The starting design is a 125-residue nanobody that sits across the strands and neighbouring loops of its target, a MoaD/ThiS family protein. Nothing here was measured in an experiment: both the structures and the effects on binding are computational predictions.

Target sequence: MQWQVTIDDDVQKIDLPKGSTASDLVNRLKLHPDGLLVVTDEEKMRPIPLISKLPDMPIRIILVASGG

Starting nanobody: QVQLQESGGGLVQAGGSLRLSCAASGGTSSIYLMGWFRQAPGKEREFVAASDWSDGDTYYADSVRGRFTISRDNAKNTVYLEMNSLKPEDTAVYYCAALARRGGLSRFSNVKFFWGQGTQVTVSS

Predicted structure:
Amino acid sequence: MQWQVTIDDDVQKIDLPKGSTASDLVNRLKLHPDGLLVVTDEEKMRPIPLISKLPDMPIRIILVASGG
Amino acid sequence: QVQLQESGGGLVQAGGSLRLSCAASGGTSSIYLMGWFRQAPGKEREFVAASDWSDGDTYYADSVRGRFTISRDNAKNTVYLEMNSLKPEDTAVYYCAALARRGGLSRFSNVKFFWGQGTQVTVSS
């Protein structure tokens, strides 16, 4: 299954098994989970807990350290 | 632009409780989420809790779920973090954070975090 993932202005398509979690996505991208927030990429940006299944929709990752 | 002011930090024994407050001013109509991150010495800032600005839905990091409660007073543009069953590993500077869009209309525009100055929470064993 493929997700569209946006990090800042960078858009990628990431393949993961159906039922994959936000943690699986973060690990696939080789990102440190302490430095980010995973949200739905829509008008209501909803945080996705790391243990929760990724919804079938665009995903956005917001890096905490982008300002420092 | 959004300005954030935290209060309520301090020293507490393990098992104790604290309540943090954060008031937002300026540009608050562009906020998506408001809540807290924390930073322990030698570590990066990590997510703690947030509340959705429009409907009040709440979100927690796994490490605090069941012990911390975030709540919101819409009339005061204020969120609260009630921290219970505190552990020494909760020791950190707690930063109020708002996730907000600059420029308003484009979902690709300046969505970023705005930060308070931080309040120290120290949990002694």
């Amino acid at each position: 299954m493929q997700w569209q993932v946006t990090i800042d202005d960078d858009v990628q398509k990431i393949d993961l098994p159906k039922g994959s979690t936000a943690s699986d996505l973060v690990n696939r991208l080789k990102l440190h989970p302490d430095g980010l927030l995973v949200v739905t990429d829509e008008e209501k940006m909803r945080p996705i807990p790391l243990i929760s299944k990724l919804p079938d929709m665009p995903i956005r990752i917001i890096l905490v350290a982008s300002g420092g | 632009q959004v300005q954030l002011q935290e209060s309520g930090g301090g020293l507490v024994q393990a098992g104790g409780s604290l309540r943090l407050s954060c008031a937002a001013s300026g540009g608050t109509s562009s906020i998506y989420l408001m809540g807290w991150f924390r930073q322990a010495p030698g570590k990066e800032r990590e997510f703690v809790a947030a509340s959705d600005w429009s409907d009040g839905d709440t979100y927690y990091a796994d490490s605090v779920r069941g012990r911390f409660t975030i709540s919101r007073d819409n009339a005061k543009n204020t969120v609260y973090l009630e921290m219970n069953s505190l552990k020494p590993e909760d020791t950190a500077v707690y930063y109020c954070a708002a996730l907000a869009r600059r420029g308003g209309l484009s979902r690709f525009s300046n969505v970023k975090f705005f930060w308070g100055q931080g309040t120290q929470v120290t949990v002694s064993s």

Residues are numbered sequentially along each chain, without an antibody numbering scheme. In the binder's CDR2 loop, Asp55 and Asp57 form salt bridges with target Lys44, while Asp52 rests against it. Binder Leu33 and Tyr59 lie on target Pro47. In CDR3, Leu99 touches target Ile62, and Phe113 covers the hydrophobic target residues Leu37, Ile62 and Val64. Several framework residues, including Trp115, also meet target Val64.

Each mutant changes one binder residue and is compared with the working design, the best sequence up to that point.

## Leu99Ile

What happens when CDR3's Leu99 becomes its isomer, isoleucine?

Prediction: The mutant ranks higher and becomes the working design. Ile99 keeps the contact with target Ile62 and adds target Leu37. The pose shifts too: binder Tyr32 meets target Met45, binder Phe108 meets target Arg60, and binder Lys112 forms a salt bridge with target Asp8, while Trp115 leaves target Val64. Branching nearer the backbone may suit this hydrophobic patch, though the gain could also come from the new seating.

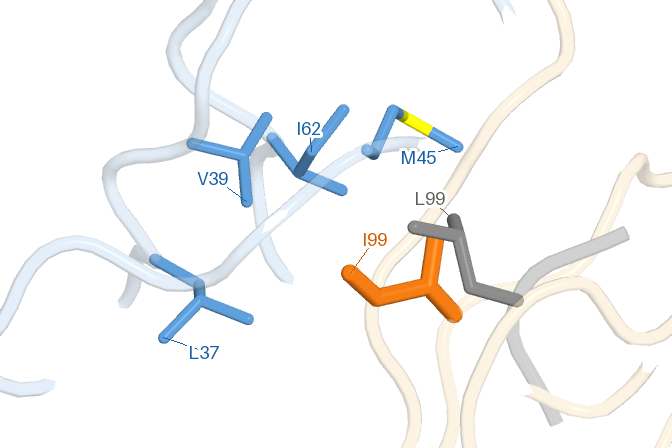
Leu99Ile, with the old side chain in gray, the new one in orange, and target Leu37, Val39, Met45 and Ile62 in blue. Dashes in these pictures mark polar contacts in a single prediction; the text goes by what most predictions agree on, which may be fewer bonds.

## Phe114Ile

How does isoleucine do in place of CDR3's Phe114?

Prediction: It ranks lower, so Phe114 stays. The ring rests on target Ala65, whereas isoleucine finds no lasting partner. The binder shifts and gains contacts elsewhere, but loses Lys112's salt bridge to target Asp8 and Phe113's backbone hydrogen bond to target Leu63. The ring may help hold its neighbours in position.

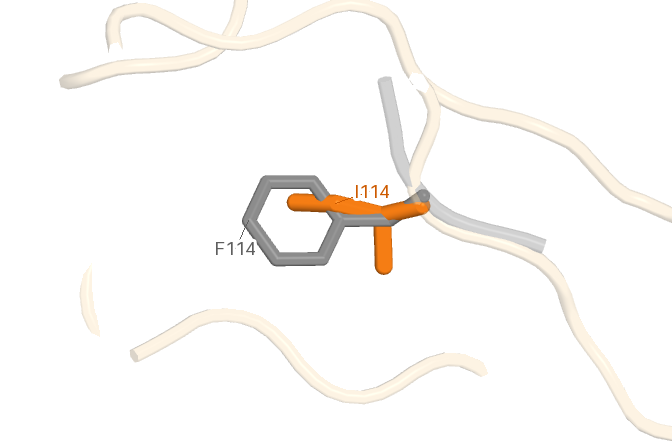
Phe114Ile, with the old binder laid onto the new pose and no target residue near enough to draw.

## Asp52Arg

What does reversing the charge of CDR2's Asp52 do?

Prediction: Predicted affinity falls, and the change is dropped. Arg52 still touches target Lys44 and adds a hydrogen bond to the backbone of target Met45, but binder Asp57 loses its salt bridge to the lysine. A positive charge probably unsettles this acidic cluster.

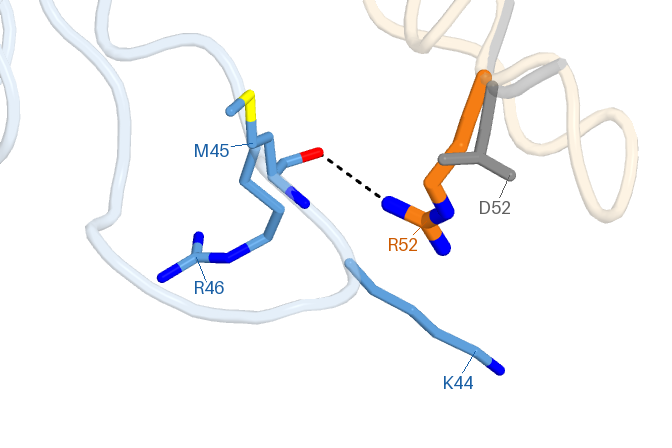
Asp52Arg beside target Lys44, Met45 and Arg46.

## Phe114Leu

What if leucine takes position 114?

Prediction: This mutant ranks lower, and phenylalanine is kept. No reliable pose emerges, so the fate of the contact with target Ala65 is unknown. With both leucine and isoleucine behind phenylalanine, hydrophobicity alone seems insufficient here.

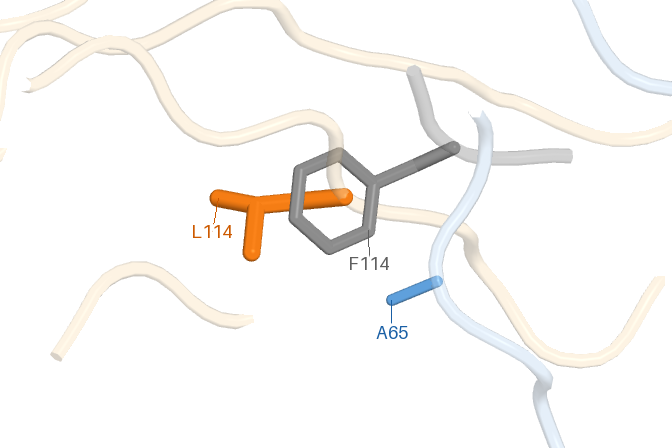
Phe114Leu beside target Ala65.

## Phe113Leu

How does the same swap fare next door, at Phe113?

Prediction: Predicted affinity rises sharply, and Leu113 joins the working design. Phenylalanine touches target Leu36, Leu37, Ile62 and Val64. Leucine keeps Leu36 and Val64, along with the backbone-to-backbone hydrogen bonds to target Leu63 and Ala65. The contacts alone don't explain the gain, but a smaller side chain may let the two backbones pair with less strain.

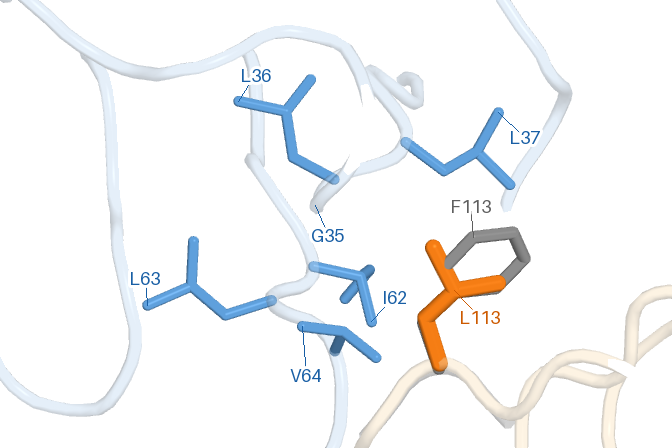
Phe113Leu among target Leu36, Leu37, Ile62, Leu63 and Val64.

## Ala50Arg

What follows when CDR2's Ala50 becomes arginine?

Prediction: The mutant ranks far lower and is set aside. Alanine only grazes target Pro47, and with arginine the binder cannot be placed with confidence. There may be too little room for a long, charged side chain.

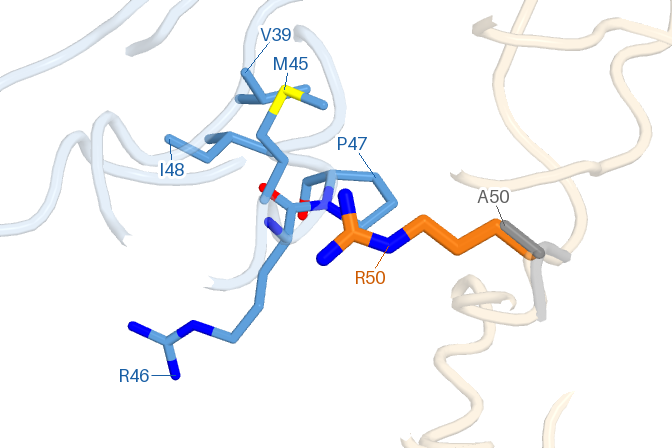
Ala50Arg laid onto the earlier design's pose, near target Val39, Met45, Arg46, Pro47 and Ile48.

## Asp55Gly

What is the effect of glycine in place of CDR2's Asp55?

Prediction: Predicted affinity falls, so Asp55 remains. Its salt bridge to target Lys44 gives way to a glancing contact. Binder Asp52 forms its own bridge to the lysine, which may cushion the loss.

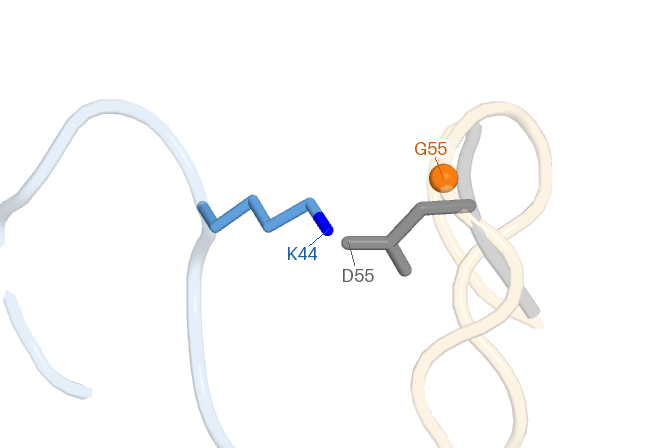
Asp55Gly beside target Lys44.

## Asp52Arg with Leu113

How does Asp52Arg fare now that the working design carries Leu113?

Prediction: It ranks far lower and is again dropped. Arginine lies against target Lys44 as aspartate does, but binder Asp57 once more loses its salt bridge. Binder Trp115 also loses a hydrogen bond to the backbone of target Asp34. A new contact between binder Leu33 and target Met45 apparently cannot compensate.

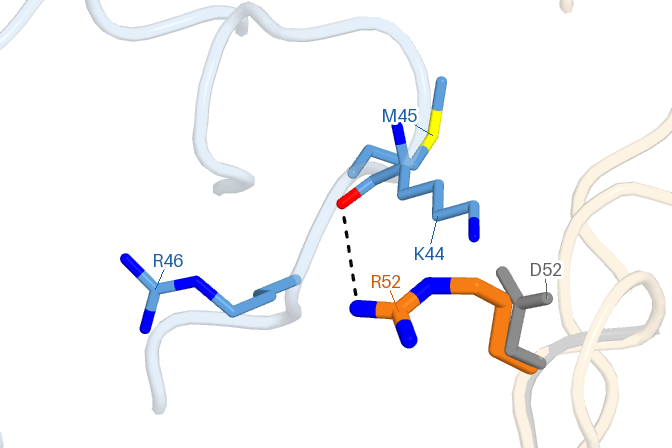
Asp52Arg with target Lys44, Met45 and Arg46.

## Asp57Asn

What happens if CDR2's Asp57 becomes its neutral amide, asparagine?

Prediction: Predicted affinity falls steeply, and Asp57 stays. Aspartate nestles against target Lys44 and pairs with its charge, while asparagine holds no stable contact with the target. Binder Asp52 leaves the lysine too. Since the size hardly changes, the missing charge is the likely cause.

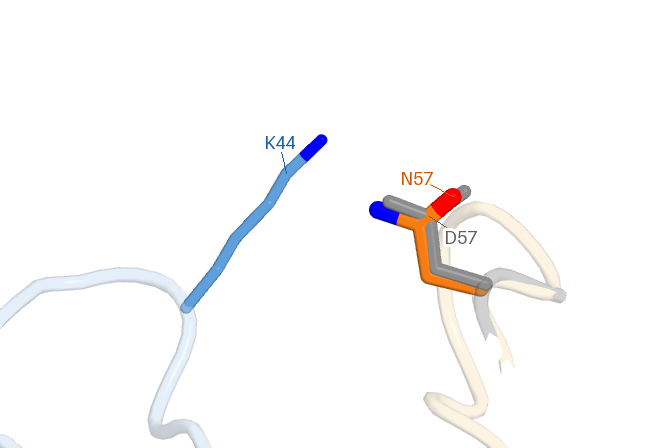
Asp57Asn near target Lys44.

## Asp57Glu

And if Asp57 becomes glutamate?

Prediction: The ranking is about the same, and the working design keeps aspartate. Glutamate preserves both the packing and the salt bridge with target Lys44. Charge appears to matter more here than exact length.

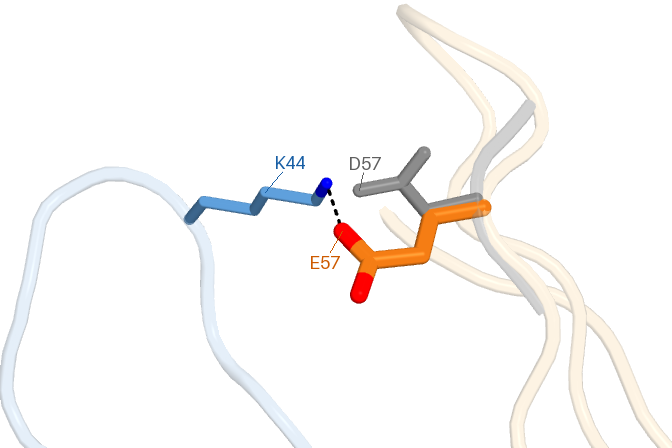
Asp57Glu near target Lys44.

## Asp55Trp

How does tryptophan do at position 55?

Prediction: It ranks far lower and is not kept. The ring lies against target Glu43 and Lys44, but the salt bridge is gone, as is binder Trp115's hydrogen bond to target Asp34. Extra surface seems a poor substitute for a charge pair.

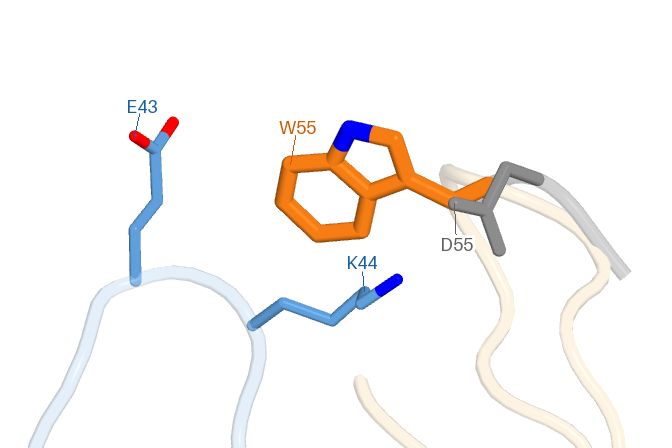
Asp55Trp beside target Glu43 and Lys44.

## Asp55His

What about histidine at the same position?

Prediction: Predicted affinity falls a long way, leaving Asp55 in place. The pose is too uncertain to read contacts from. Histidine cannot offer target Lys44 a negative charge, a shortcoming it shares with glycine and tryptophan.

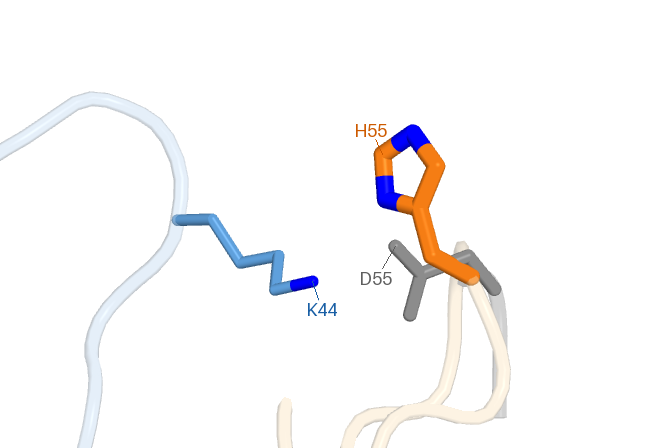
Asp55His laid onto the earlier design's pose, beside target Lys44.

## Phe108Met

What does methionine do in place of CDR3's Phe108?

Prediction: The mutant ranks higher, and Met108 is carried forward. It retains the contact with target Arg60 and also reaches target Met45. A flexible, unbranched chain may fit between the two more easily than a rigid ring.

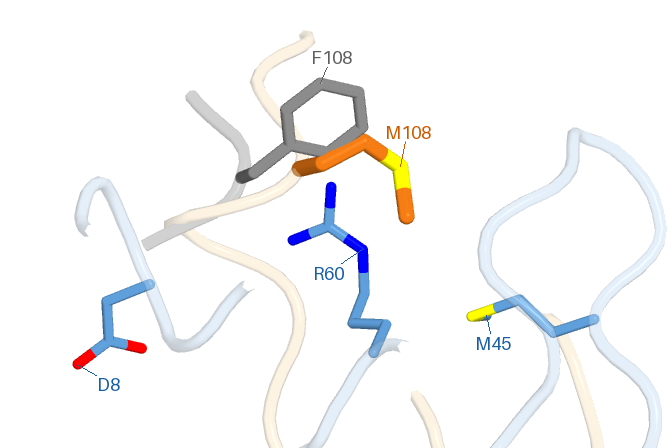
Phe108Met with target Asp8, Met45 and Arg60.

## Leu113Ile

How does isoleucine compare with leucine at position 113?

Prediction: It ranks lower, so Leu113 stays. The backbone hydrogen bonds and the contact with target Leu36 survive, but the residue trades target Val64 for Ile62 and Leu63. Binder Lys112 picks up Val64, while Met108 loses target Met45. Branching next to the backbone may fit less well here.

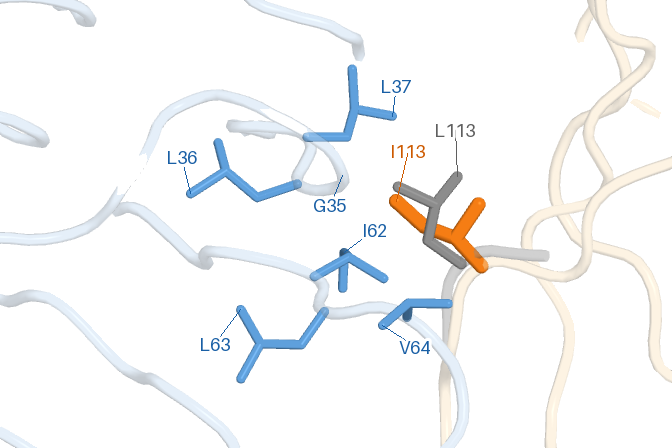
Leu113Ile among target Leu36, Leu37, Ile62, Leu63 and Val64.

## Asp52Glu

What comes of lengthening Asp52 to glutamate?

Prediction: Predicted affinity is essentially unchanged, and Asp52 is retained. Either acid rests on target Lys44, which binder Asp55 now also packs against. Target Met45 exchanges binder Met108 for Ile99 as a partner. Unlike arginine, glutamate keeps the cluster negative, which probably explains why it is tolerated.

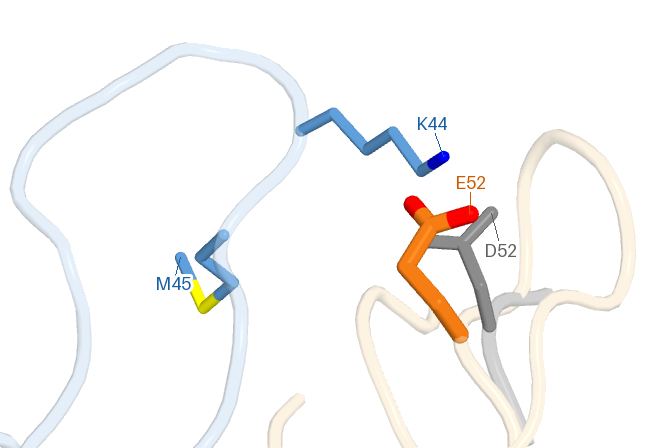
Asp52Glu beside target Lys44 and Met45.

## Met108Tyr

What if Met108 becomes tyrosine?

Prediction: The mutant ranks lower, and methionine remains. Tyrosine touches target Arg60 but misses target Met45, just as phenylalanine does. That supports a preference for a flexible chain over a ring.

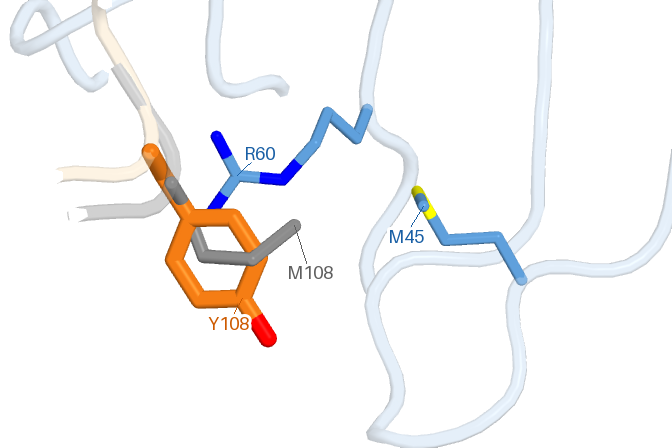
Met108Tyr beside target Met45 and Arg60.

## Leu113Tyr

How does position 113 respond to tyrosine?

Prediction: Predicted affinity falls sharply, so the change is discarded. Leucine sits against target Leu36 and Val64, whereas the tyrosine mutant yields no dependable pose. Since phenylalanine also ranks far below leucine, an aromatic ring may be too bulky here.

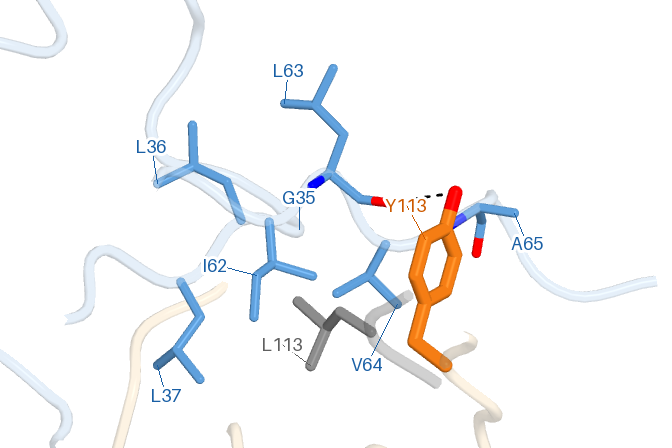
Leu113Tyr with target Leu36, Leu37, Ile62, Leu63, Val64 and Ala65.

## Ile99Tyr

What does tyrosine do in place of Ile99?

Prediction: It ranks far lower, and Ile99 stays. The complex is too uncertain to interpret in detail. A large ring with a polar hydroxyl plausibly fits badly where isoleucine meets target Leu37 and Ile62.

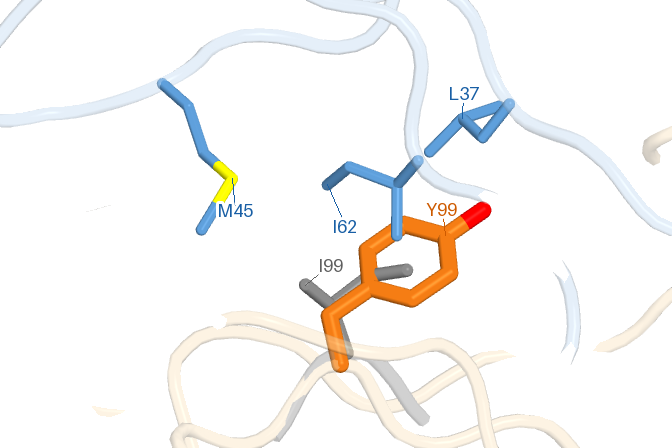
Ile99Tyr with target Leu37, Met45 and Ile62.

## The final design

The best design overall is Leu99Ile + Phe108Met + Phe113Leu. It ranks far higher than the start, and its interface is predicted with moderate confidence.

Final sequence: QVQLQESGGGLVQAGGSLRLSCAASGGTSSIYLMGWFRQAPGKEREFVAASDWSDGDTYYADSVRGRFTISRDNAKNTVYLEMNSLKPEDTAVYYCAAIARRGGLSRMSNVKLFWGQGTQVTVSS

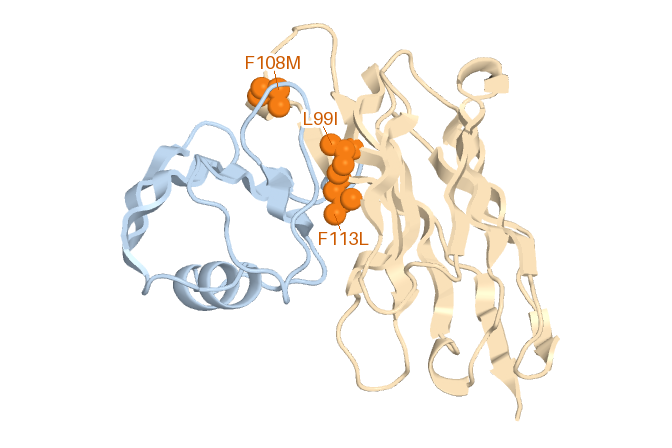
The whole final complex, with the target in pale blue, the binder in pale orange, and the side chains of Leu99Ile + Phe108Met + Phe113Leu as orange spheres.

## What this target wants from a binder

In CDR3, the predictions favor medium-sized, nonaromatic hydrophobic side chains at three positions: Ile99 against target Leu37 and Ile62, Met108 against target Met45 and Arg60, and Leu113 against target Leu36 and Val64. Leu113 brings the largest gain, and its backbone pairs with target Leu63 and Ala65. Shape matters, since isoleucine outranks leucine at 99 while the reverse holds at 113. At 114, over target Ala65, phenylalanine is preferred to either.

In CDR2, the predictions favor negative charge around target Lys44. That means aspartate at binder position 55, and either aspartate or glutamate at 52 and 57.

They disfavor arginine at binder positions 50 and 52, removing the acid at 55 or 57, and the aromatic rings tried at 99, 108 and 113.